Target, threonylcarbamoyl-AMP synthase from Staphylococcaceae: MTKIWKITEADLTNADNQEALLEQLEEIKIAFTYGEIIGIPTETVYGLAADARNSEAINKIFSAKGRPGDNPLIIHIHDISQLEDFTAVLDERVLSLMEAFWPGPISFILPLTGDYLSSTAVAELDSVAVRMPSHPVGRKILQHADMPLAAPSANISGKPSPTNAQHVIDDLEDRVYGVVDSESAIYGIESTVLDCTQFPYRIARPGAVTKEQLEAVLESAVDTVSSQTDKPISPGMKYKHYAPSQPLIVIEGGINNNTKLPVERTQKVGIIAPETSREFIGEDIQFISLCRDRNSYREAARNLYSALRIMDNSDVDIIFIHGFDKVPESEGLMNRIYKATGNEVIQGG

Starting design, an 89-residue minibinder: DEEKEEFRRRMERILRFLKFRLPEDDYEFLKSIMDELLNDPNIRILDLDFWWDQLIDEDGRKVTFYIVQFLIRINGKLLKSTVIFEKKR

Predicted complex (target, then binder):
């Protein structure tokens, strides 16, 4: 029977609750110590966490998610000095980035040293991805446990990442020891990943911390995988990550008065778009509002995976999603949208 | 005991991180508080939290603050104490 701990940000500061809070945190720590796996909140997405030093616990994560055990996990810490246990002496430039953006929605790939972490957690690589998350309850769990926690997103492999406890329960109830039910993720997409194993540093995965923000702190260029174009790869390549079961197609530029959807009259259509798009959409179309308007990138990112999960469960045959403008603030959002669509796009008009 | 030894290790990690990030007087003050908590037999340390935050001052500059929070029991009474330090310039 999956255990549920209800712990809110308000509980952290409630003087009347501190002993009860500590009892819950101790239960969670003991469970990690015995190799159990627990869904925990972060500001980006919910993570399925285990003691990063315990290979058996790490294997439980892969088994629960239905995921091959050859993928490295991101190590979550609460105290930057924990890095001394498993990384080399850090470049001052890396420390400056950490101080600027941690706690927060960014992970750093660093050179791995020693054998402190499970080799399974790092996929036997000579590098490790590390993050200090900012979710108040997630941070409290990490602080009390005082151990490195390896955690991928807490979803069944292939489904959209979870942004609240109910998503984790829907996917993983009876496959995990417990779930901490707390406030939903505020960023909604996975952390930015910056590869710091060589200079210049390179963004391995875009997220809420932008290339421009990183360059401002470094006062130097940051590389990307695709510096020439952010467009999806060839339409013939289908890499569906974070996806609903129905076809999902991007409307580049969004829907307007002139948009003609390439659908049969008998197909039930769903649309995920800013609220301002609703006026262009017929009453026989299922509409999910992602955000207020076409410039509401953070709100759209926060709601993306929840909207995809709702449409997955809807009685629609085909789903269209708004293609946001290409700006630094939308890069992480659009990266996940394109991955969810398998690079299928149409023009809004 | 083992609980106090665990907190001693956590405190030492915090102090190493802050040693060159705080003015010397602030560092020594924090160290003296931590030593007092560890060595007083009437104090039981229940929890220790450490984080930092950044604010923008009226000149548009980022200012970093370090926050250390203790939850202790002293003479049967539960007390939560927070100490906040500004990063040295």
């Amino acid at each position: 029977m999956t255990k549920i701990w209800k712990i809110t940000e308000a509980d952290l500061t409630n003087a009347d609750n501190q002993e009860a809070l500590l009892e819950q945190l101790e239960e969670i720590k003991i469970a990690f110590t015995y190799g159990e796996i627990i869904g925990i909140p972060t500001e980006t997405v919910y993570g399925l966490a285990a003691d990063a030093r315990n290979s058996e616990a790490i294997n439980k994560i892969f088994s629960a998610k239905g995921r091959p055990g050859d993928n490295p996990l991101i190590i979550h810490i609460h105290d930057i000095s924990q890095l001394e246990d498993f990384t080399a002496v850090l470049d001052e430039r890396v420390l400056s980035l950490m101080e600027a953006f941690w706690p927060g929605p960014i992970s750093f790939i660093l050179p791995l040293t020693g054998d402190y972490l499970s080799s399974t957690a790092v996929a036997e690589l000579d590098s490790v991805a590390v993050r200090m998350p900012s979710h108040p309850v997630g941070r409290k769990i990490l602080q009390h446990a005082d151990m490195p926690l390896a955690a991928p997103s807490a979803n069944i492999s292939g489904k959209p990442s979870p942004t609240n406890a109910q998503h984790v329960i829907d996917d993983l109830e009876d496959r995990v020891y417990g779930v901490v039910d707390s406030e939903s993720a505020i960023y909604g997409i996975e952390s930015t990943v910056l590869d710091c194993t060589q200079f210049p540093y390179r963004i391995a995965r875009p997220g809420a911390v932008t290339k421009e923000q990183l360059e401002a702190v470094l006062e130097s260029a940051v590389d990307t995988v695709s510096s020439q174009t952010d467009k999806p790869i060839s339409p013939g390549m289908k890499y569906k990550h974070y996806a609903p079961s129905q076809p999902l197609i991007v409307i580049e530029g969004g829907i307007n008065n002139n948009t003609k959807l390439p659908v049969e009259r008998t197909q039930k259509v769903g649309i995920i778009a800013p609220e301002t798009s609703r006026e262009f959409i017929g009453e026989d179309i299922q509409f999910i509002s992602l955000c207020r308007d076409r410039n509401s990138y953070r709100e759209a990112a926060r709601n993306l995976y929840s909207a995809l999960r709702i449409m997955d469960n809807s009685d629609v045959d085909i789903i269209f999603i708004h293609g946001f403008d290409k700006v630094p603030e939308s890069e992480g959002l659009m990266n996940r949208i394109y991955k969810a669509t398998g690079n299928e796009v149409i023009q809004g008009g | 005991d083992e609980e106090k030894e665990e907190f001693r290790r956590r405190m030492e990690r915090i102090l190493r991180f802050l040693k060159f990030r705080l003015p010397e007087d602030d560092y020594e003050f924090l160290k003296s508080i931590m030593d007092e908590l560890l060595n007083d037999p009437n104090i039981r340390i229940l929890d220790l939290d450490f984080w930092w935050d950044q604010l923008i001052d009226e000149d548009g500059r980022k200012v970093t603050f370090y926050i250390v929070q203790f939850l202790i029991r002293i003479n049967g009474k539960l007390l939560k104490s927070t100490v906040i330090f500004e990063k040295k310039r």

The site on the target is mostly helical. Acidic residues (Asp79, Glu84, Asp85, Glu92, Glu99, Asp146) lie among hydrophobic ones (Ile80, Val89, Leu95, Trp102, Met132), and another stretch presents Arg139, Lys140 and Gln143. The starting design cannot be placed on the target with confidence. All structures and all gains or losses in binding are computed, and none has been checked by experiment.

## Round 1: Gln54Val

Gln54Val, in the binder's first strand, is predicted to be damaging. Valine generally suits a strand, but it gives up glutamine's reach and hydrogen bonding. Neither version has a reliable pose, so contacts cannot explain the result. The starting design remains the current lead.

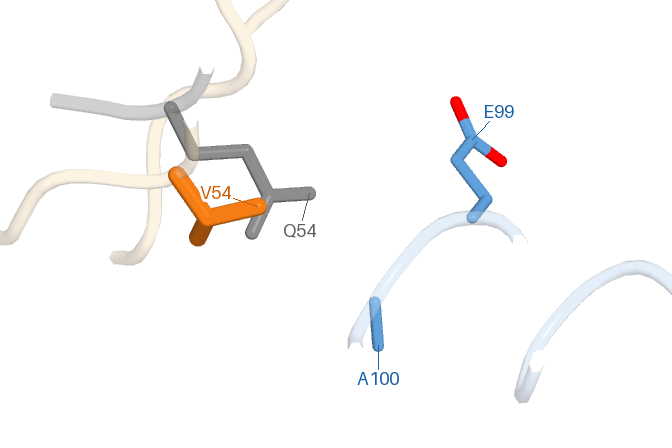
Gln54Val near target Glu99 and Ala100, with the old side chain in gray, the new one in orange and target residues in blue. In every panel, a dashed line is a polar contact in that particular model; the text follows the consensus of the predictions, so the two can differ.

## Round 2: Phe17Ile

In the binder's first helix, Phe17Ile is predicted to destabilize the complex. A broad aromatic ring becomes a smaller, branched side chain. Lost packing surface could matter, but the binding mode is uncertain both before and after. The mutation is dropped.

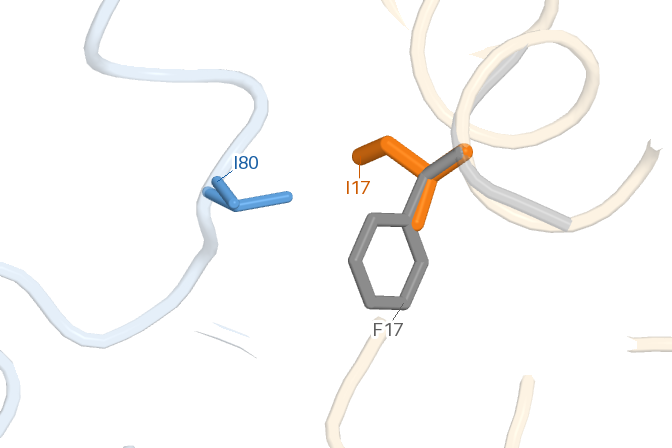
Phe17Ile beside target Ile80, with the old binder laid onto the new pose.

## Round 3: Arg21Tyr and Phe65Gly

Together, Arg21Tyr in the first helix and Phe65Gly in the second strand are predicted to be advantageous. The binder now adopts a credible pose, with Tyr21 resting against target Leu95 and Gly65 making no consistent target contact.

An aromatic ring plausibly suits leucine better than a charged arginine does, although removing the ring at position 65 could also alter how the binder sits. Their contributions cannot be separated, and both enter the current lead.

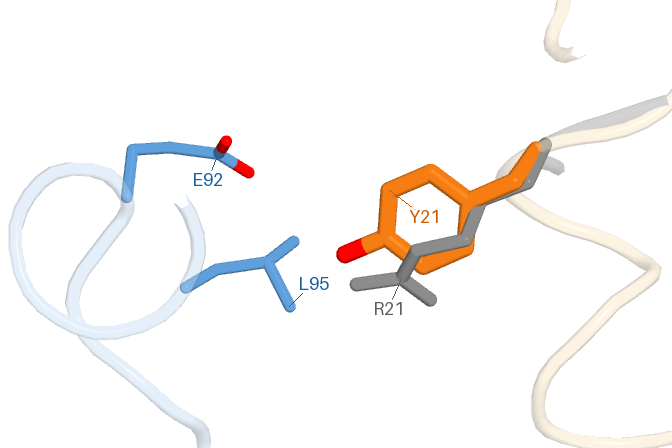
Arg21Tyr near target Glu92 and Leu95, with the old binder superimposed on the new pose.

## Round 4: Arg13Lys

Arg13Lys, in the first helix, is predicted to be tolerated, with no clear gain. Arg13 forms salt bridges with target Asp79 and Asp146, hydrogen bonds to Ser81, and lies against Ser81 and Gln82. Lysine instead pairs with target Asp85 and leans on Glu84. Binder Phe17 also picks up target Leu95, and binder Phe50 picks up Ile80.

This acidic patch seems to offer a long, positive side chain alternative partners of similar value. The current lead keeps Arg13.

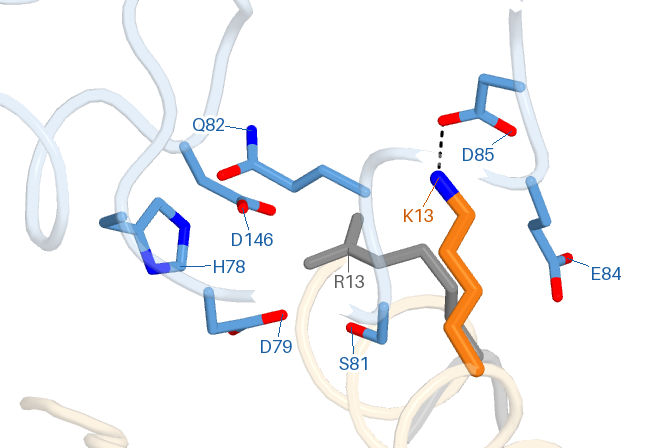
Arg13Lys among target Asp79, Ser81, Gln82, Glu84, Asp85 and Asp146.

## Round 5: Tyr66Lys

The second-strand mutation Tyr66Lys is predicted to be severely damaging. Tyr66 hydrogen bonds to target Glu99, whereas the lysine variant no longer has a dependable pose. Lysine might look like a natural partner for glutamate, but charge apparently cannot replace a hydroxyl positioned by a rigid ring. The ring may also support the binder's own fold. Tyr66 stays.

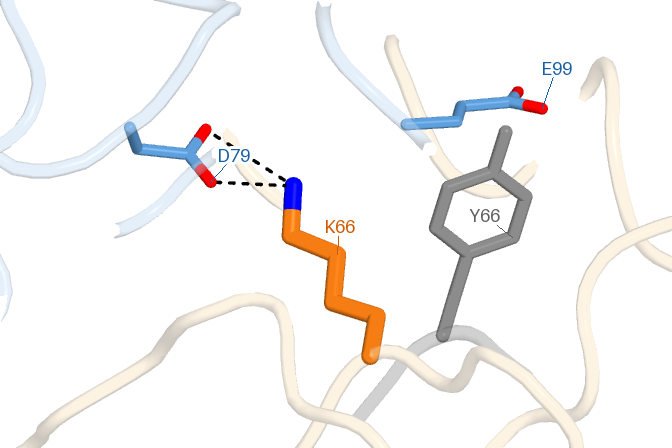
Tyr66Lys with target Asp79 and Glu99.

## Round 6: Thr64Ile

Thr64Ile, on the same strand, is predicted to stabilize the complex. Threonine only grazes target Glu99, while isoleucine packs against it. Isoleucine retains the branching that favors a strand and adds nonpolar surface, which probably fits against the methylene groups of the glutamate. Even a charged residue can offer a surface for packing. Ile64 joins the current lead.

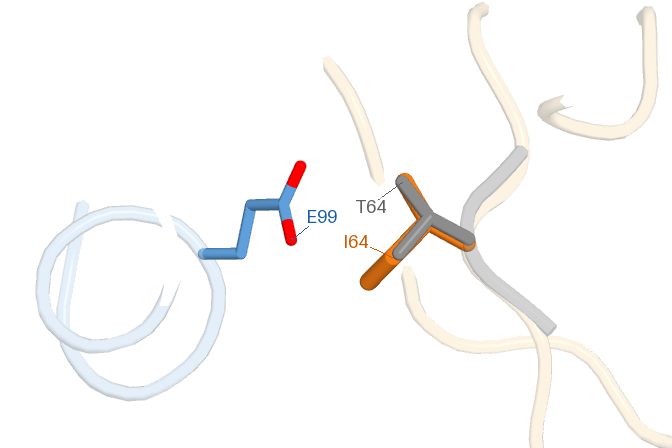
Thr64Ile next to target Glu99.

## Round 7: Asp47Asn

In the first strand, Asp47Asn is predicted to destabilize the complex sharply. Asp47 makes a salt bridge with target Lys140 and a hydrogen bond to Gln143, but asparagine merely brushes Lys140. The losses spread along the strand: the backbone hydrogen bonds from binder Leu48 to target Gln143 and from binder Phe50 to target Arg139 disappear, as does the salt bridge from binder Asp49 to Arg139.

Since the two side chains are nearly the same size, the negative charge is likely what holds this segment against the target's basic patch. Asp47 is retained.

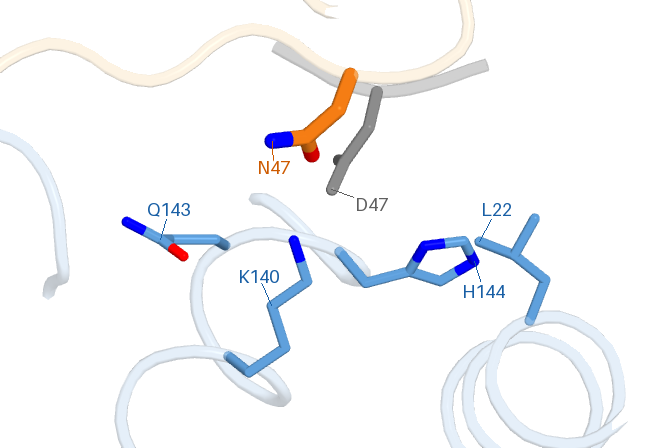
Asp47Asn near target Leu22, Lys140, Gln143 and His144.

## Round 8: Arg13Asn

Arg13Asn is predicted to be highly damaging. The first helix loses the arginine that bridges target Asp79 and Asp146 and hydrogen bonds to Ser81, and the binder's placement becomes uncertain. Asparagine is short and neutral. Taken with the tolerated lysine of round 4, this suggests that position 13 needs reach, positive charge or both. The current lead is unchanged.

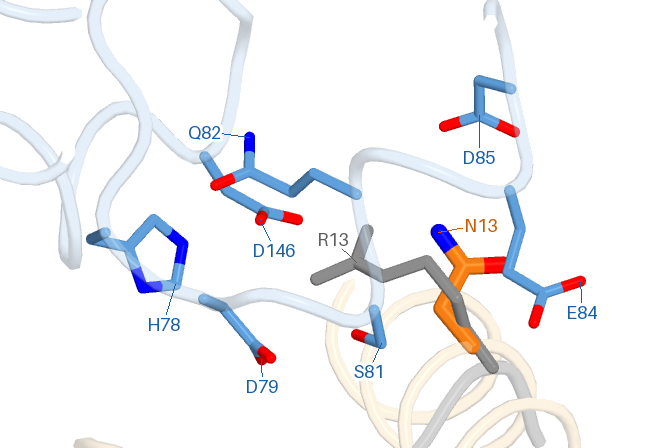
Arg13Asn among target Asp79, Ser81, Gln82, Glu84, Asp85 and Asp146.

## Round 9: Phe20Arg

Further along the first helix, Phe20Arg is predicted to be advantageous. Phenylalanine has no lasting contact with the target, while arginine forms a salt bridge with target Glu84 and lies against Val89. Binder Arg16 switches its salt bridge from target Glu84 to Asp85, and binder Phe17 gains packing against Glu84. On the strand side, target Gln143 trades its hydrogen bonds with binder Asp47 and the Leu48 backbone for one with Asp49.

The gain plausibly comes from giving each of two adjacent target carboxylates its own arginine. Arg20 is carried forward.

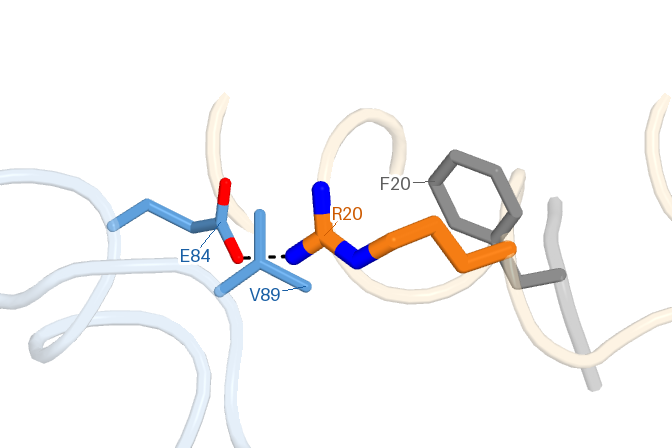
Phe20Arg with target Glu84 and Val89.

## Round 10: Pro23Arg

The loop mutation Pro23Arg is predicted to be neutral. Neither residue engages the target steadily, although the hydrogen bond to target Gln143 moves from binder Asp49 back to Asp47. Extra positive charge seems to bring little where it finds no partner. The current lead keeps Pro23.

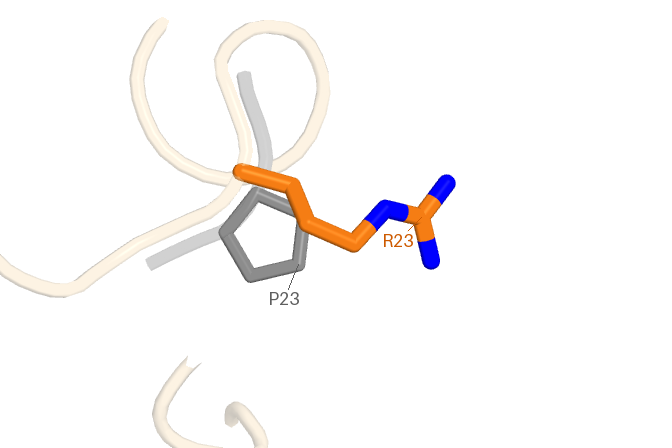
Pro23Arg, with no target residue close enough to be drawn.

## Round 11: Asp57Asn and Ser81Ile

The pair Asp57Asn and Ser81Ile, in the binder's first and third strands, is predicted to stabilize the complex. Neither position has a persistent target contact before or after. Elsewhere, target Gln143 regains hydrogen bonds with binder Asp47 and the Leu48 backbone, and loses the one with Asp49.

Direct contacts do not explain the gain. Less negative charge near an acidic site, or a better strand former at binder position 81, might help indirectly, but neither mutation is tested alone. Both pass into the current lead.

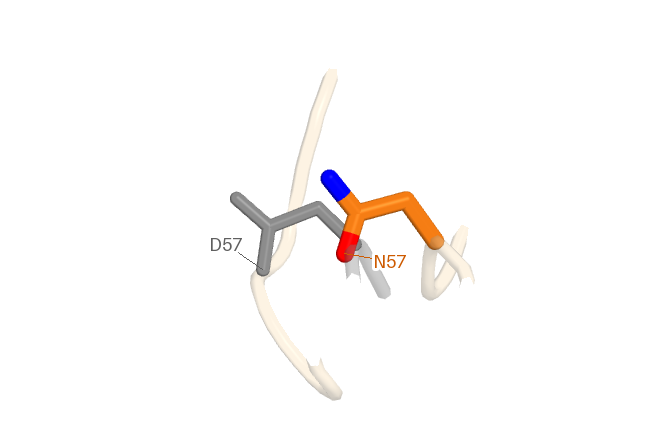
Asp57Asn, with no target residue near enough to appear.

## Round 12: Phe50Tyr

Phe50Tyr, in the first strand, is predicted to be strongly damaging. Phe50 sits against target Asp79, Ile80 and Ser81, and tyrosine keeps only Asp79 and Ile80. Binder Arg13 and Arg16 lose their packing against target Glu84, and Arg16 loses its salt bridge with Asp85. New contacts from binder Asp49 to target Arg139, and from binder Trp52 to target Leu95 and the Trp102 backbone, do not compensate.

The added hydroxyl may be hard to accommodate here, disturbing the neighboring helix contacts. Phe50 stays.

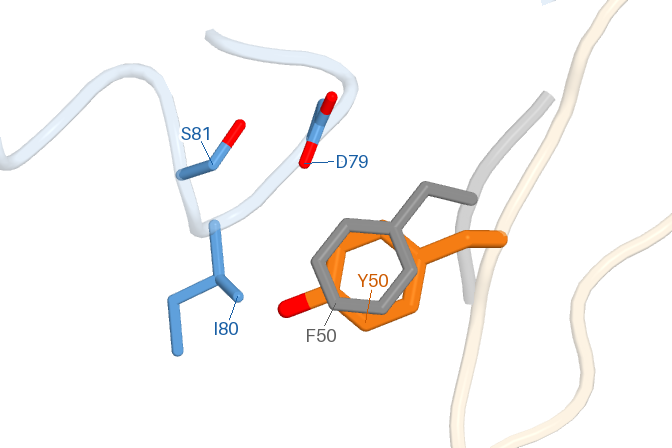
Phe50Tyr beside target Asp79, Ile80 and Ser81.

## Round 13: Ile14Gly and Phe50Val

Combining Ile14Gly in the first helix with Phe50Val is predicted to destabilize the complex greatly. Ile14 lightly touches target Asp79 and Ser81, and glycine has no stable contact. Val50 gives up the ring's packing against target Asp79, Ile80 and Ser81 and only skims His78. The pose shifts, and binder Arg13 and Arg16 again lose their packing against target Glu84, with Arg16 moving its salt bridge from Asp85 to Glu84.

Both mutations remove hydrophobic bulk, and glycine can also weaken a helix, so either or both may be responsible. Neither is kept.

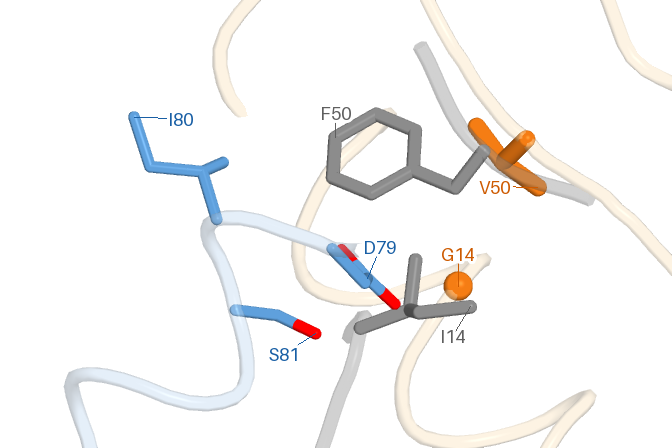
Phe50Val and Ile14Gly near target Asp79, Ile80 and Ser81.

## Round 14: Ile14Ser and Phe17Thr

Ile14Ser and Phe17Thr, both in the first helix, are jointly predicted to be very damaging. Ser14 retains only a glancing contact with target Asp79. Phe17 covers target Ile80, Ser81 and Glu84, whereas threonine offers a hydrogen bond to Asp79. The binder moves, and although it gains some contacts elsewhere, its Arg13 loses the salt bridge to target Asp79, the hydrogen bond to Ser81 and the packing against Gln82.

Small polar side chains appear unable to seat the helix as the hydrophobic pair does, though the share of each is unknown. The current lead stands.

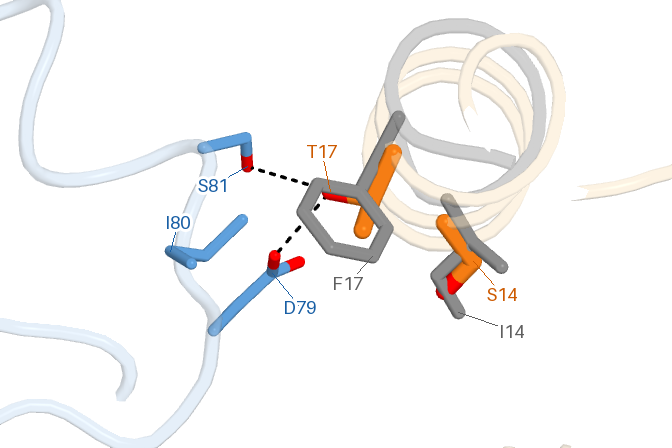
Phe17Thr and Ile14Ser near target Asp79, Ile80 and Ser81, with the old binder overlaid on the new pose.

## Round 15: Leu55Ile

Leu55Ile, in the first strand, is predicted to be tolerated, leaving binding about the same. Neither side chain makes sustained contact with the target, and the swap preserves size and hydrophobicity, which probably explains the lack of effect. Leu55 remains.

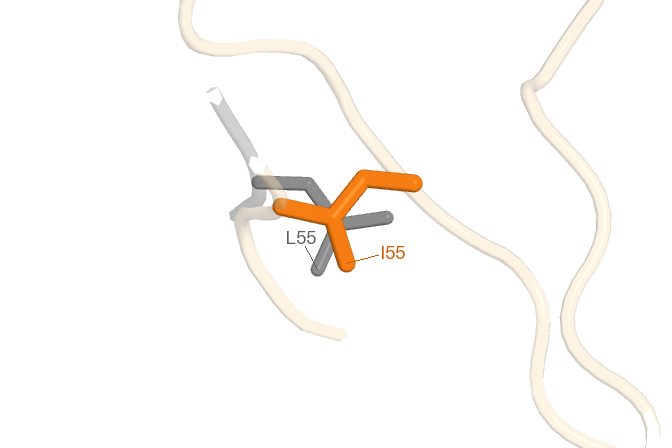
Leu55Ile, with no target residue within drawing range.

## What the predictions favor

The best design is the lead from round 11, carrying Phe20Arg, Arg21Tyr, Asp57Asn, Thr64Ile, Phe65Gly and Ser81Ile. It is predicted to bind far better than the starting design, and its interface is modelled with confidence.

Final design: DEEKEEFRRRMERILRFLKRYLPEDDYEFLKSIMDELLNDPNIRILDLDFWWDQLINEDGRKVIGYIVQFLIRINGKLLKITVIFEKKR

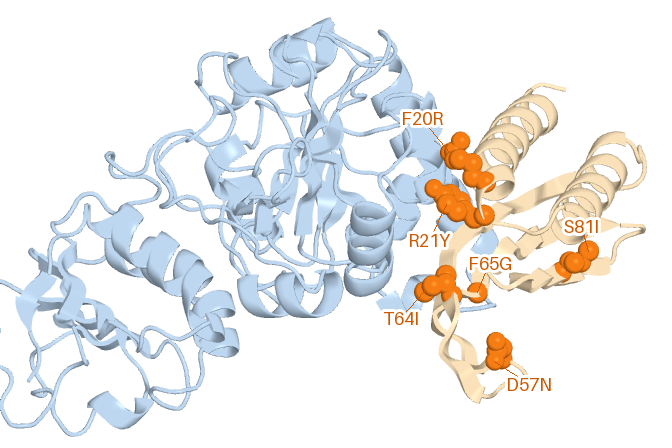
The whole final complex, with the target in pale blue, the binder in pale orange and side chains that differ from the start as orange spheres.

The predictions favor a binder helix that presents long, positive side chains to the target's acids: Arg10 to Asp146, Arg13 to Asp79 and Asp146, Arg16 to Asp85, and Arg20 to Glu84. Beside these they favor aromatic packing, with binder Phe17 and Phe50 over target Ile80 and Ser81, binder Tyr21 on Leu95, and binder Trp52 against Ile80, Glu99, Trp102 and Met132. The roles of Arg10, Arg16 and Trp52 rest on modelled contacts alone.

On the binder's strands, the preferred residues are a negatively charged Asp47 facing target Lys140 and Gln143, and a nonpolar Ile64 and hydrogen-bonding Tyr66 facing target Glu99.

The predictions argue against neutral asparagine at binder position 13 or 47, lysine at 66, an added hydroxyl at 50, and shrinking the hydrophobic group formed by 14, 17 and 50. Added positive charge is expected to help where it reaches a specific carboxylate, as at position 20, and to do little where it does not, as at 23.